# Designing a minibinder against a peptidase C39 domain-containing protein

The target is a peptidase C39 domain-containing protein from Andrewesvirinae.

Target sequence: MEKFTCFNYNPTKARIGDCVLRAITAFEYVERKLKNVEQISSEELYEKVKLGITSYGDYTLQRYFEKYLSEHGYVRVEAFNYIDNIRIRTENQLAMFCKNFNVMALALSNTHMAYVDPILGVVDTWDSRRKRLEYFYIKEEDVERLELKLTEDVDGNTNIKRVSTKENTIGYNKINGKSPIQMGLK

Starting binder: QTRLQIIREAMRNAPGLSSAAQDQLFDEYIDVRREFQESGISFADLAEELDADDDDDDDDDDDDDDDDQ

Modelled complex:
Amino acid sequence: MEKFTCFNYNPTKARIGDCVLRAITAFEYVERKLKNVEQISSEELYEKVKLGITSYGDYTLQRYFEKYLSEHGYVRVEAFNYIDNIRIRTENQLAMFCKNFNVMALALSNTHMAYVDPILGVVDTWDSRRKRLEYFYIKEEDVERLELKLTEDVDGNTNIKRVSTKENTIGYNKINGKSPIQMGLK
Amino acid sequence: QTRLQIIREAMRNAPGLSSAAQDQLFDEYIDVRREFQESGISFADLAEELDADDDDDDDDDDDDDDDDQ
Repeated sequence: MEKFTCFNYNPTKARIGDCVLRAITAFEYVERKLKNVEQISSEELYEKVKLGITSYGDYTLQRYFEKYLSEHGYVRVEAFNYIDNIRIRTENQLAMFCKNFNVMALALSNTHMAYVDPILGVVDTWDSRRKRLEYFYIKEEDVERLELKLTEDVDGNTNIKRVSTKENTIGYNKINGKSPIQMGLK
Repeated sequence: QTRLQIIREAMRNAPGLSSAAQDQLFDEYIDVRREFQESGISFADLAEELDADDDDDDDDDDDDDDDDQ
């Protein structure tokens, strides 16, 4: 259902194993242009992202790229179910969530990261829409806008803030909760 | 129909373009998206318009691919 857009954010267009760098660069390039932040080329941004993560260590390791994400205002979200059968267990389902709520996200599966755009869908160098998520990341301002509840704990290794599924799953406890859709967040 | 629908469709066909043309198209996408954001059009209404020509897919969360990337 949701779109896949084939785009390689590596500035040389090389097809190499840099999915973390490609995805984060894509997200931040779009974000910077939308917010009218001083523009730099995609090549400069890619190198800035790479250096930012590798200052901590190997950029393919969750410990290190999550430290970067935590410093740049990302919040880690566990996959969860909604009222109305919106499920966020795959990149495709994340693309549906992103579209419905105007959210940009980074999708993390077992060995892969992709950028998910609310209009373009999954943006990747190959059709990764079927990958099952471990987590996804959104900006803290979107957590606030969507009224998602942050946990009291952060991840101690990366200091990343978290939204847990316990407080936000299945219409936010169907007894008295409302989904973002029911709260007019459309 | 809308400029955003047009550019989204162009992005889907972008892999046949030169690297420079792809980058330019992506920049144009972001500019058009920003114009819609600044115009005050509801994103829910925009998402509904973007769905006009799509077919529904079945749930695909029971497929696991090996992760080679």

All structures and binding effects here are computed predictions, not experimental measurements.

Candidate 1. Binder residues A14 and G16, in the first helix, have no steady contact with the target. Do A14G and G16D together help or hurt? Prediction: they help, and both are kept. G14 only grazes target C6 and F7, and D16 touches nothing consistently. The pose shifts, however, and binder Q22 now rests on target Y9 and hydrogen-bonds to K13. The benefit may come from this repositioning.

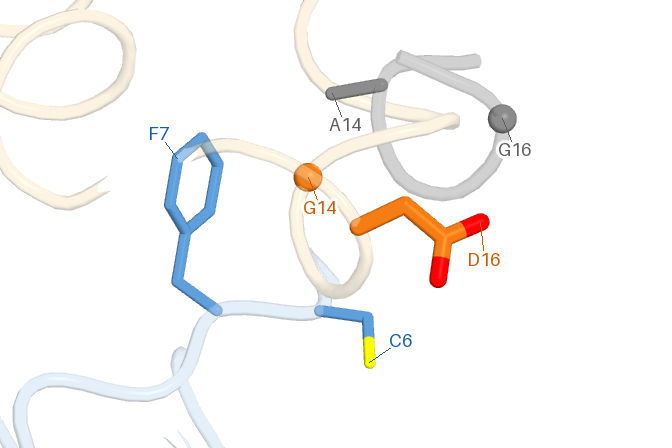
A14G and G16D near target C6 and F7, with old side chains gray, new ones orange and target residues blue. In every panel, a dashed line is a polar contact in that particular model; the description keeps to bonds found in a majority of the models.

Candidate 2. Binder M11, in the first helix, lies against target F7 and L120. L25, in the second, brushes F7, and D67, in the acidic tail, has no steady partner. Would binding be better or worse after M11I, L25V and D67V? Prediction: neither, it should be similar, so the best design so far stands. I11 keeps target F7 and trades L120 for T5, perhaps an even exchange, while both valines remain peripheral.

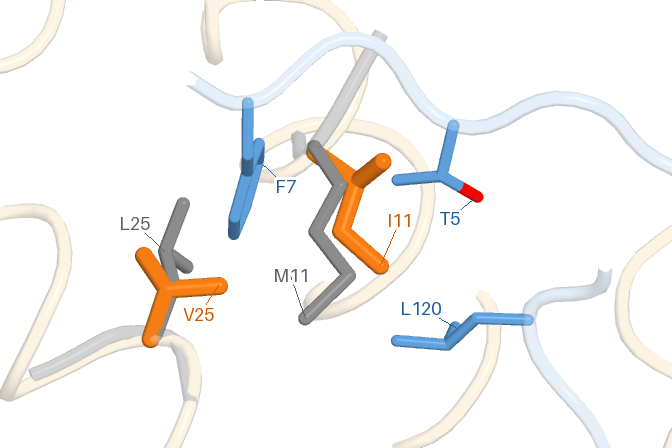
M11I and L25V with target T5, F7 and L120.

Candidate 3. In the binder's second helix, Y29 hydrogen-bonds to target D117 and covers I119 and L120, while R33 forms a salt bridge with D117. In the third, A47 touches target K99 and hydrogen-bonds to K3 through its backbone. How does the Y29F, R33E, A47Y variant compare? Prediction: it binds far more weakly, with no reliable pose. Removing the hydroxyl and reversing the charge probably leaves target D117 without partners and facing repulsion, although the bulky tyrosine at 47 could also contribute.

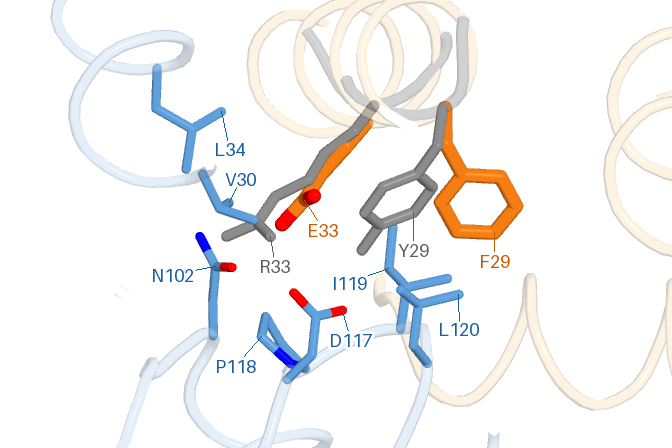
R33E and Y29F with target D117, P118, I119 and L120.

Candidate 4. Binder R8, in the first helix, skims target K3 and F4. D53, in the third helix, and the terminal Q69 have no steady contacts. How would you rate R8Y, D53V and Q69N? Prediction: they help, and all three carry forward. Y8 settles against target L120, while the other two still make no lasting contact. Replacing a positive charge near target K3 with a ring that covers a leucine is the likeliest explanation, though it is not tested alone.

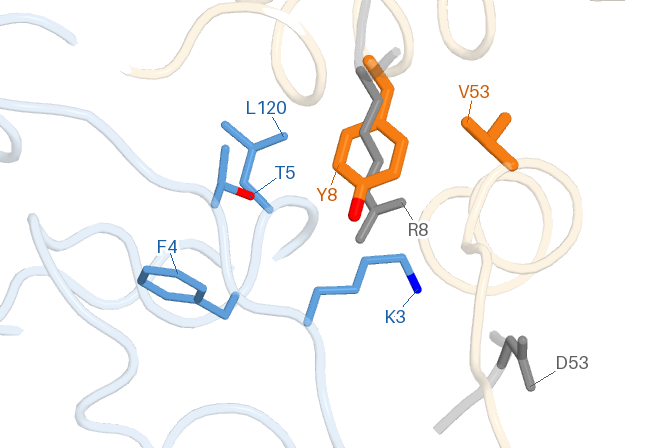
R8Y and D53V with target K3, F4, T5 and L120.

Candidate 5. Binder P15, in the first helix, rests on target C6. D23, in the second, touches target Y29 and hydrogen-bonds to the side chain and backbone of S42. Is binding up, down or flat after P15W and D23M? Prediction: down. W15 finds no stable contact. M23 lies against target Y9, Y29 and S42 but loses the hydrogen bonds, which suggests that extra nonpolar contact is a poor replacement for them.

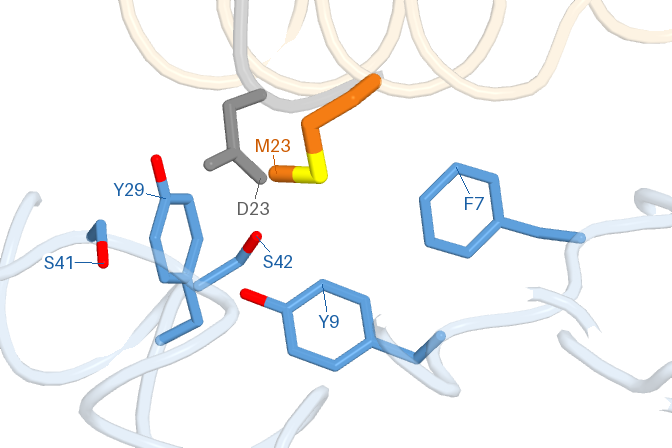
D23M with target Y9, Y29 and S42.

Candidate 6. Binder S19, in the second helix, sits against target E43, and binder Y29 still engages target D117, I119 and L120. How would you characterise the impact of S19D and Y29R on the bound state? Prediction: it is greatly destabilised, and no dependable pose emerges. Aspartate may repel target E43. Arginine could in principle pair with D117, but probably cannot replace a flat ring over the hydrophobic residues beside it.

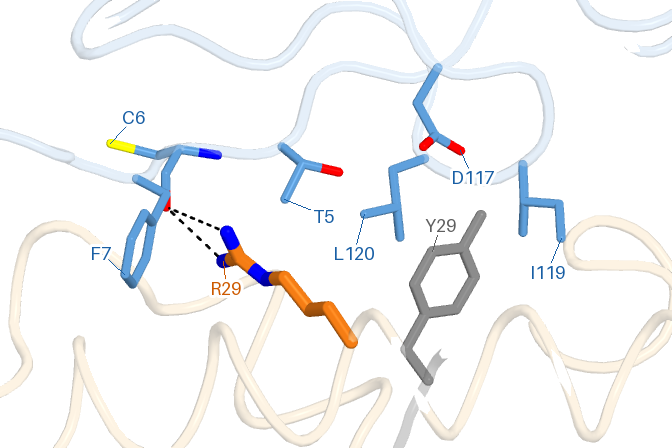
Y29R with target D117, I119 and L120.

Candidate 7. Binder Y8 touches target L120, A44 in the third helix touches K99, and D54 in the tail forms a salt bridge with K3. Do Y8D, A44L and D54V help or hurt? Prediction: they hurt badly. D8 pairs with target K3, which V54 only brushes, and L44 extends to N176 and K178. The pose shifts, and binder A47 loses its backbone hydrogen bond to K3. The new contacts apparently cannot make up for the displacement and the lost ring.

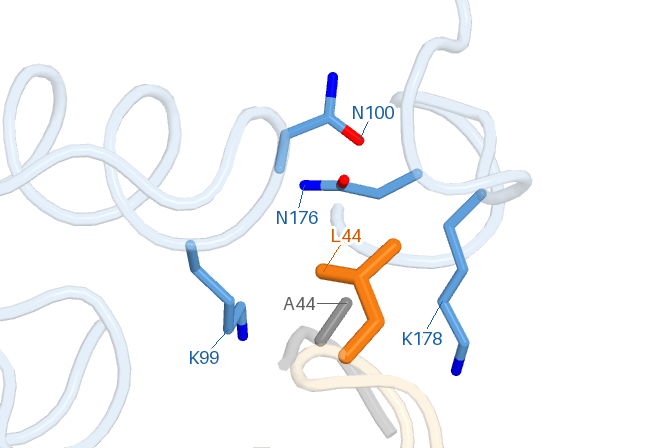
A44L with target K99, N176 and K178.

Candidate 8. Binder I30, in the second helix, meets target Y29, V30, K33 and L34. F43, in the third, meets N102, P118 and I119, and D59 in the tail is unengaged. Would binding be better or worse after I30L, F43W and D59I? Prediction: worse. L30 loses target Y29, and W43 loses P118 while gaining a hydrogen bond to N102. I59 reaches target M1 and R130. Leucine's shape or tryptophan's bulk may fit poorly, but the contacts do not settle the cause.

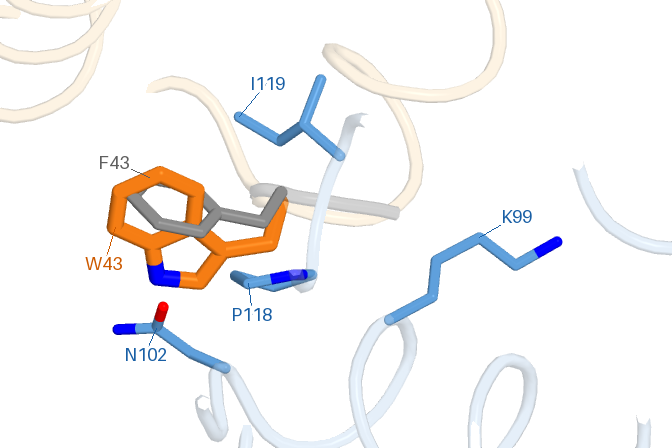
F43W with target N102, P118 and I119.

Candidate 9. Binder F26, in the second helix, sits among target F7, Y9, Y29, V30 and L120. Binder I30 lies by target Y29, V30, K33 and L34, and F43 by N102, P118 and I119. How does the F26M, I30V, F43A variant compare? Prediction: it binds far more tightly and becomes the best design so far. Most contacts survive, apart from target Y9, Y29 and P118 at the three respective positions. New hydrogen bonds join binder S19 to target E43, Q22 to the N8 backbone, and Q37 to N102. Smaller or more flexible side chains may let the helices seat better, though no single substitution can be credited.

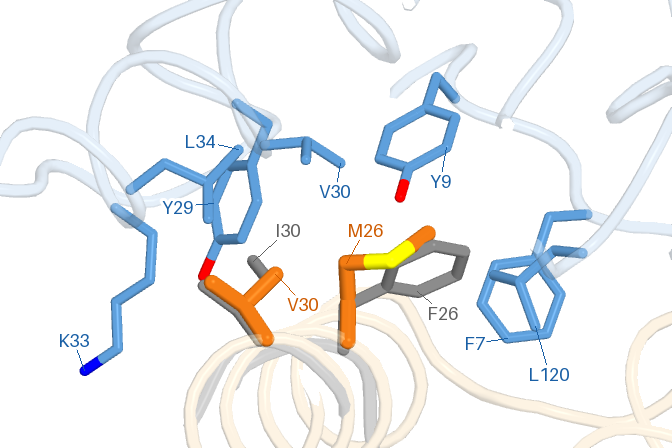
F26M and I30V with target F7, Y9, Y29, V30, K33, L34 and L120.

Candidate 10. Binder P15 contacts target C6, while E35 in the second helix and S42 in the following loop have no steady partners. How would you rate P15A, E35R and S42T? Prediction: neutral, so none is kept. R35 and T42 stay unengaged. Alanine frees the amide hydrogen that proline lacks, and binder R12, G14 and A15 all form backbone hydrogen bonds with target C6. These may merely offset lost packing, such as that of binder M11 on target T5.

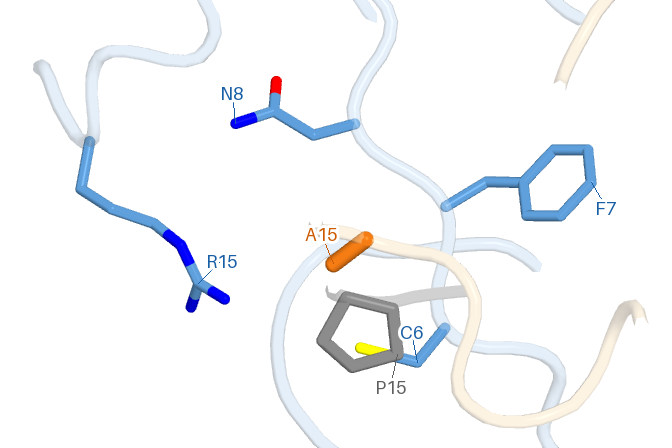
P15A with target C6, F7 and N8.

Candidate 11. Binder M11 now spans target T5, F7 and L120. A21, in the second helix, has no steady contact, and A44 grazes K99 and N100. Is binding up, down or flat after M11I, A21I and A44G? Prediction: down. I11 retains only target F7, I21 adds no contact, and binder A43 loses target I119. M11I looked tolerable in candidate 2, where it kept two neighbors, so its shorter reach may matter more in this design. Glycine could also loosen the third helix.

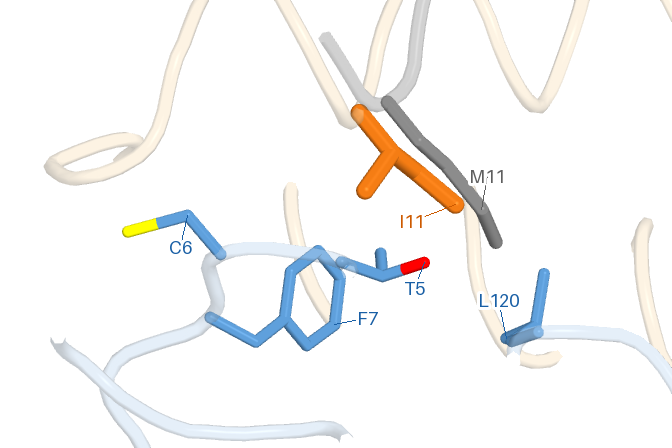
M11I with target T5, F7 and L120.

Candidate 12. Binder P15 lies on target C6, and S18, in the loop before the second helix, brushes K13. What is the impact of P15A and S18P on the bound state? Prediction: it is essentially unaltered, and neither is adopted. P18 remains marginal. The backbone hydrogen bonds to target C6 reappear and binder M11 again loses T5, supporting the idea of an even trade.

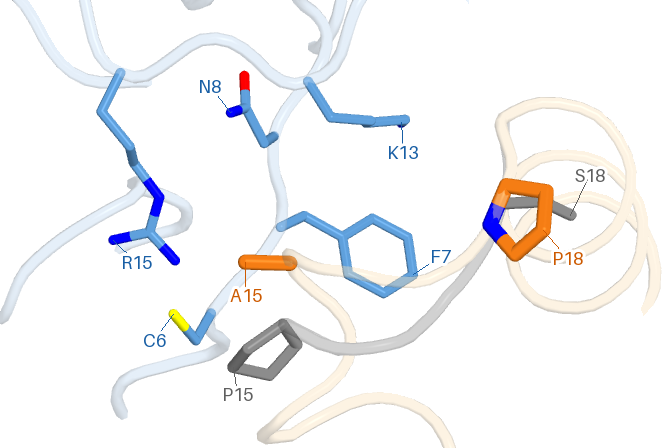
P15A and S18P with target C6, F7 and K13.

Candidate 13. Binder M11 touches target T5, F7 and L120. In the tail, D58 skims M1, and D64 skims R87, R89 and Q93. Do M11L, D58V and D64V help or hurt? Prediction: they hurt. Like isoleucine in candidate 11, L11 keeps only target F7, and neither valine gains a firm contact. Methionine's unbranched length probably suits this site, though losing negative charge near target arginines may also count.

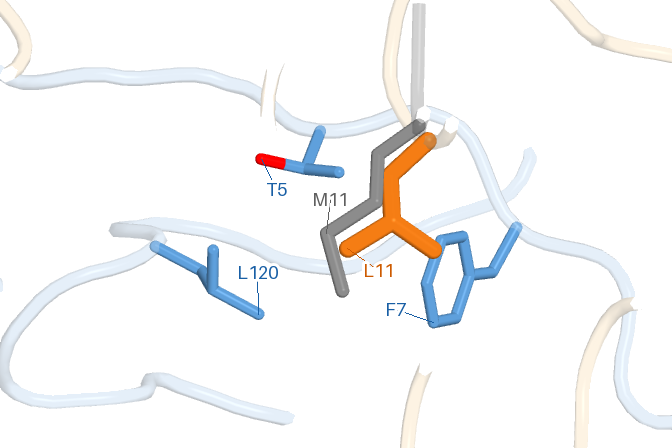
M11L with target T5, F7 and L120.

Candidate 14. Binder M11 bridges target T5, F7 and L120. R34, in the second helix, hydrogen-bonds to target N36 and the backbone of K33 and L34, and L50, in the third, leans on K3. Would binding be better or worse after M11E, R34E and L50V? Prediction: far worse. The pose shifts, E11 loses target L120, E34 merely rests on L34, and V50 loses K3. A charge beside target F7 is probably costly, and glutamate cannot donate hydrogen bonds as arginine does.

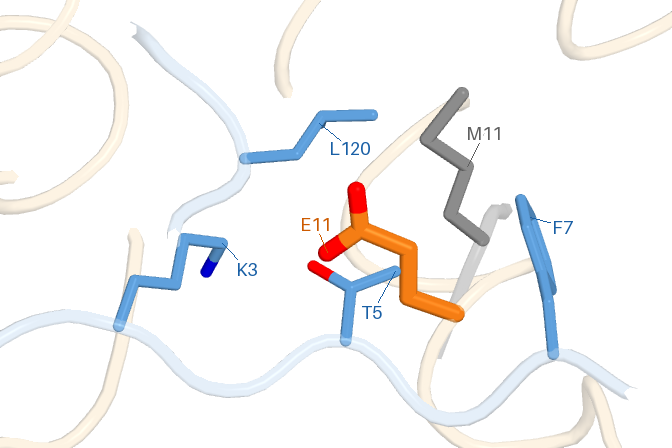
M11E with target T5, F7 and L120.

Candidate 15. Binder M11 again starts on target T5, F7 and L120, and R34 is bonded to K33, L34 and N36. How does the M11I, R34E variant compare with the best design so far? Prediction: it binds more weakly. I11 holds only target F7, and E34 again lacks the hydrogen bonds, so either could be responsible. The milder drop suggests that glutamate at 11, L50V or both added to the penalty in candidate 14.

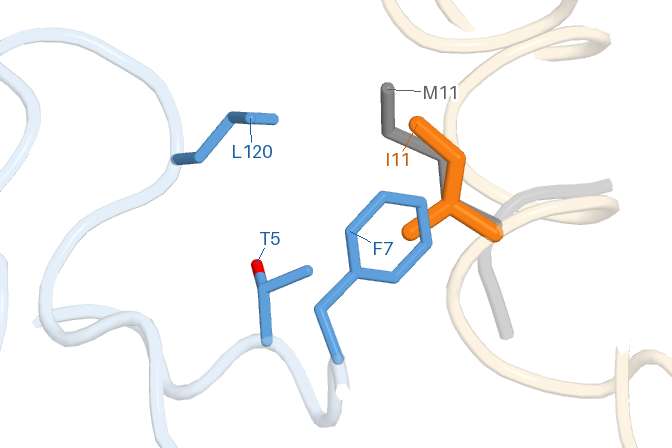
M11I with target T5, F7 and L120.

Candidate 16. Binder A47 sits against target K99 with its backbone hydrogen-bonded to K3, and D64 grazes R87, R89 and Q93. How would you rate A47I and D64Q? Prediction: they hurt severely. Q64 gains a backbone hydrogen bond to target K131, but the pose shifts and I47 has no steady contact. Binder Q37 loses its hydrogen bond to target N102, and D51 its salt bridge with K3. As tyrosine may have in candidate 3, the larger side chain probably crowds the third helix.

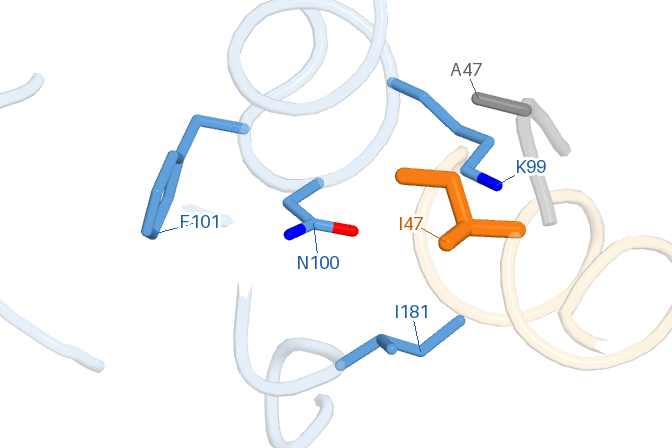
A47I with target K99, N100, F101 and I181, the old binder overlaid on the new pose.

The best design overall is candidate 9, predicted to bind far better than the start. It carries R8Y, A14G, G16D, F26M, I30V, F43A, D53V and Q69N.

Final binder: QTRLQIIYEAMRNGPDLSSAAQDQLMDEYVDVRREFQESGISAADLAEELDAVDDDDDDDDDDDDDDDN

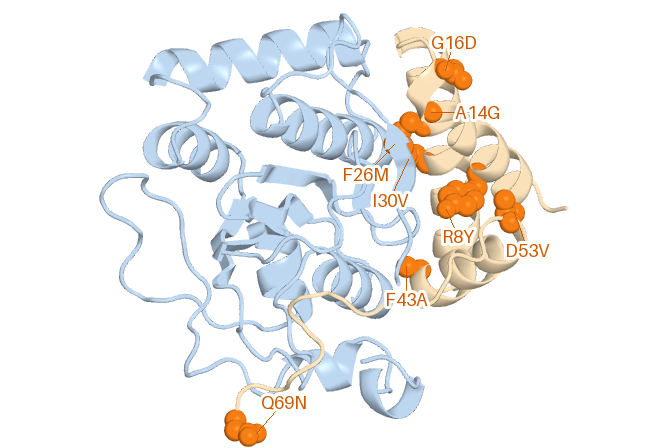
The whole final complex, with the target pale blue, the binder pale orange and side chains that differ from the start as orange spheres.

The predictions favor a closely fitted nonpolar core, although every substitution was tested alongside others. Binder Y8, M11 and M26 cover the patch around target F7 and L120, with methionine apparently best at 11. Valine at binder position 30 suits target V30, K33 and L34, and alanines at 43 and 47 suit the surfaces by target I119 and K99.

Around that core, the predictions favor keeping binder Y29 and R33 on target D117, D23 on target S42, and R34 as a hydrogen-bond donor near target N36. Proline or alanine seems acceptable at binder position 15, and the acidic tail complements target arginines, though its contacts vary. The predictions argue against acidic residues at binder positions 8, 11, 19, 33 and 34, against replacing Y29, and against bulky side chains at 43, 44 and 47.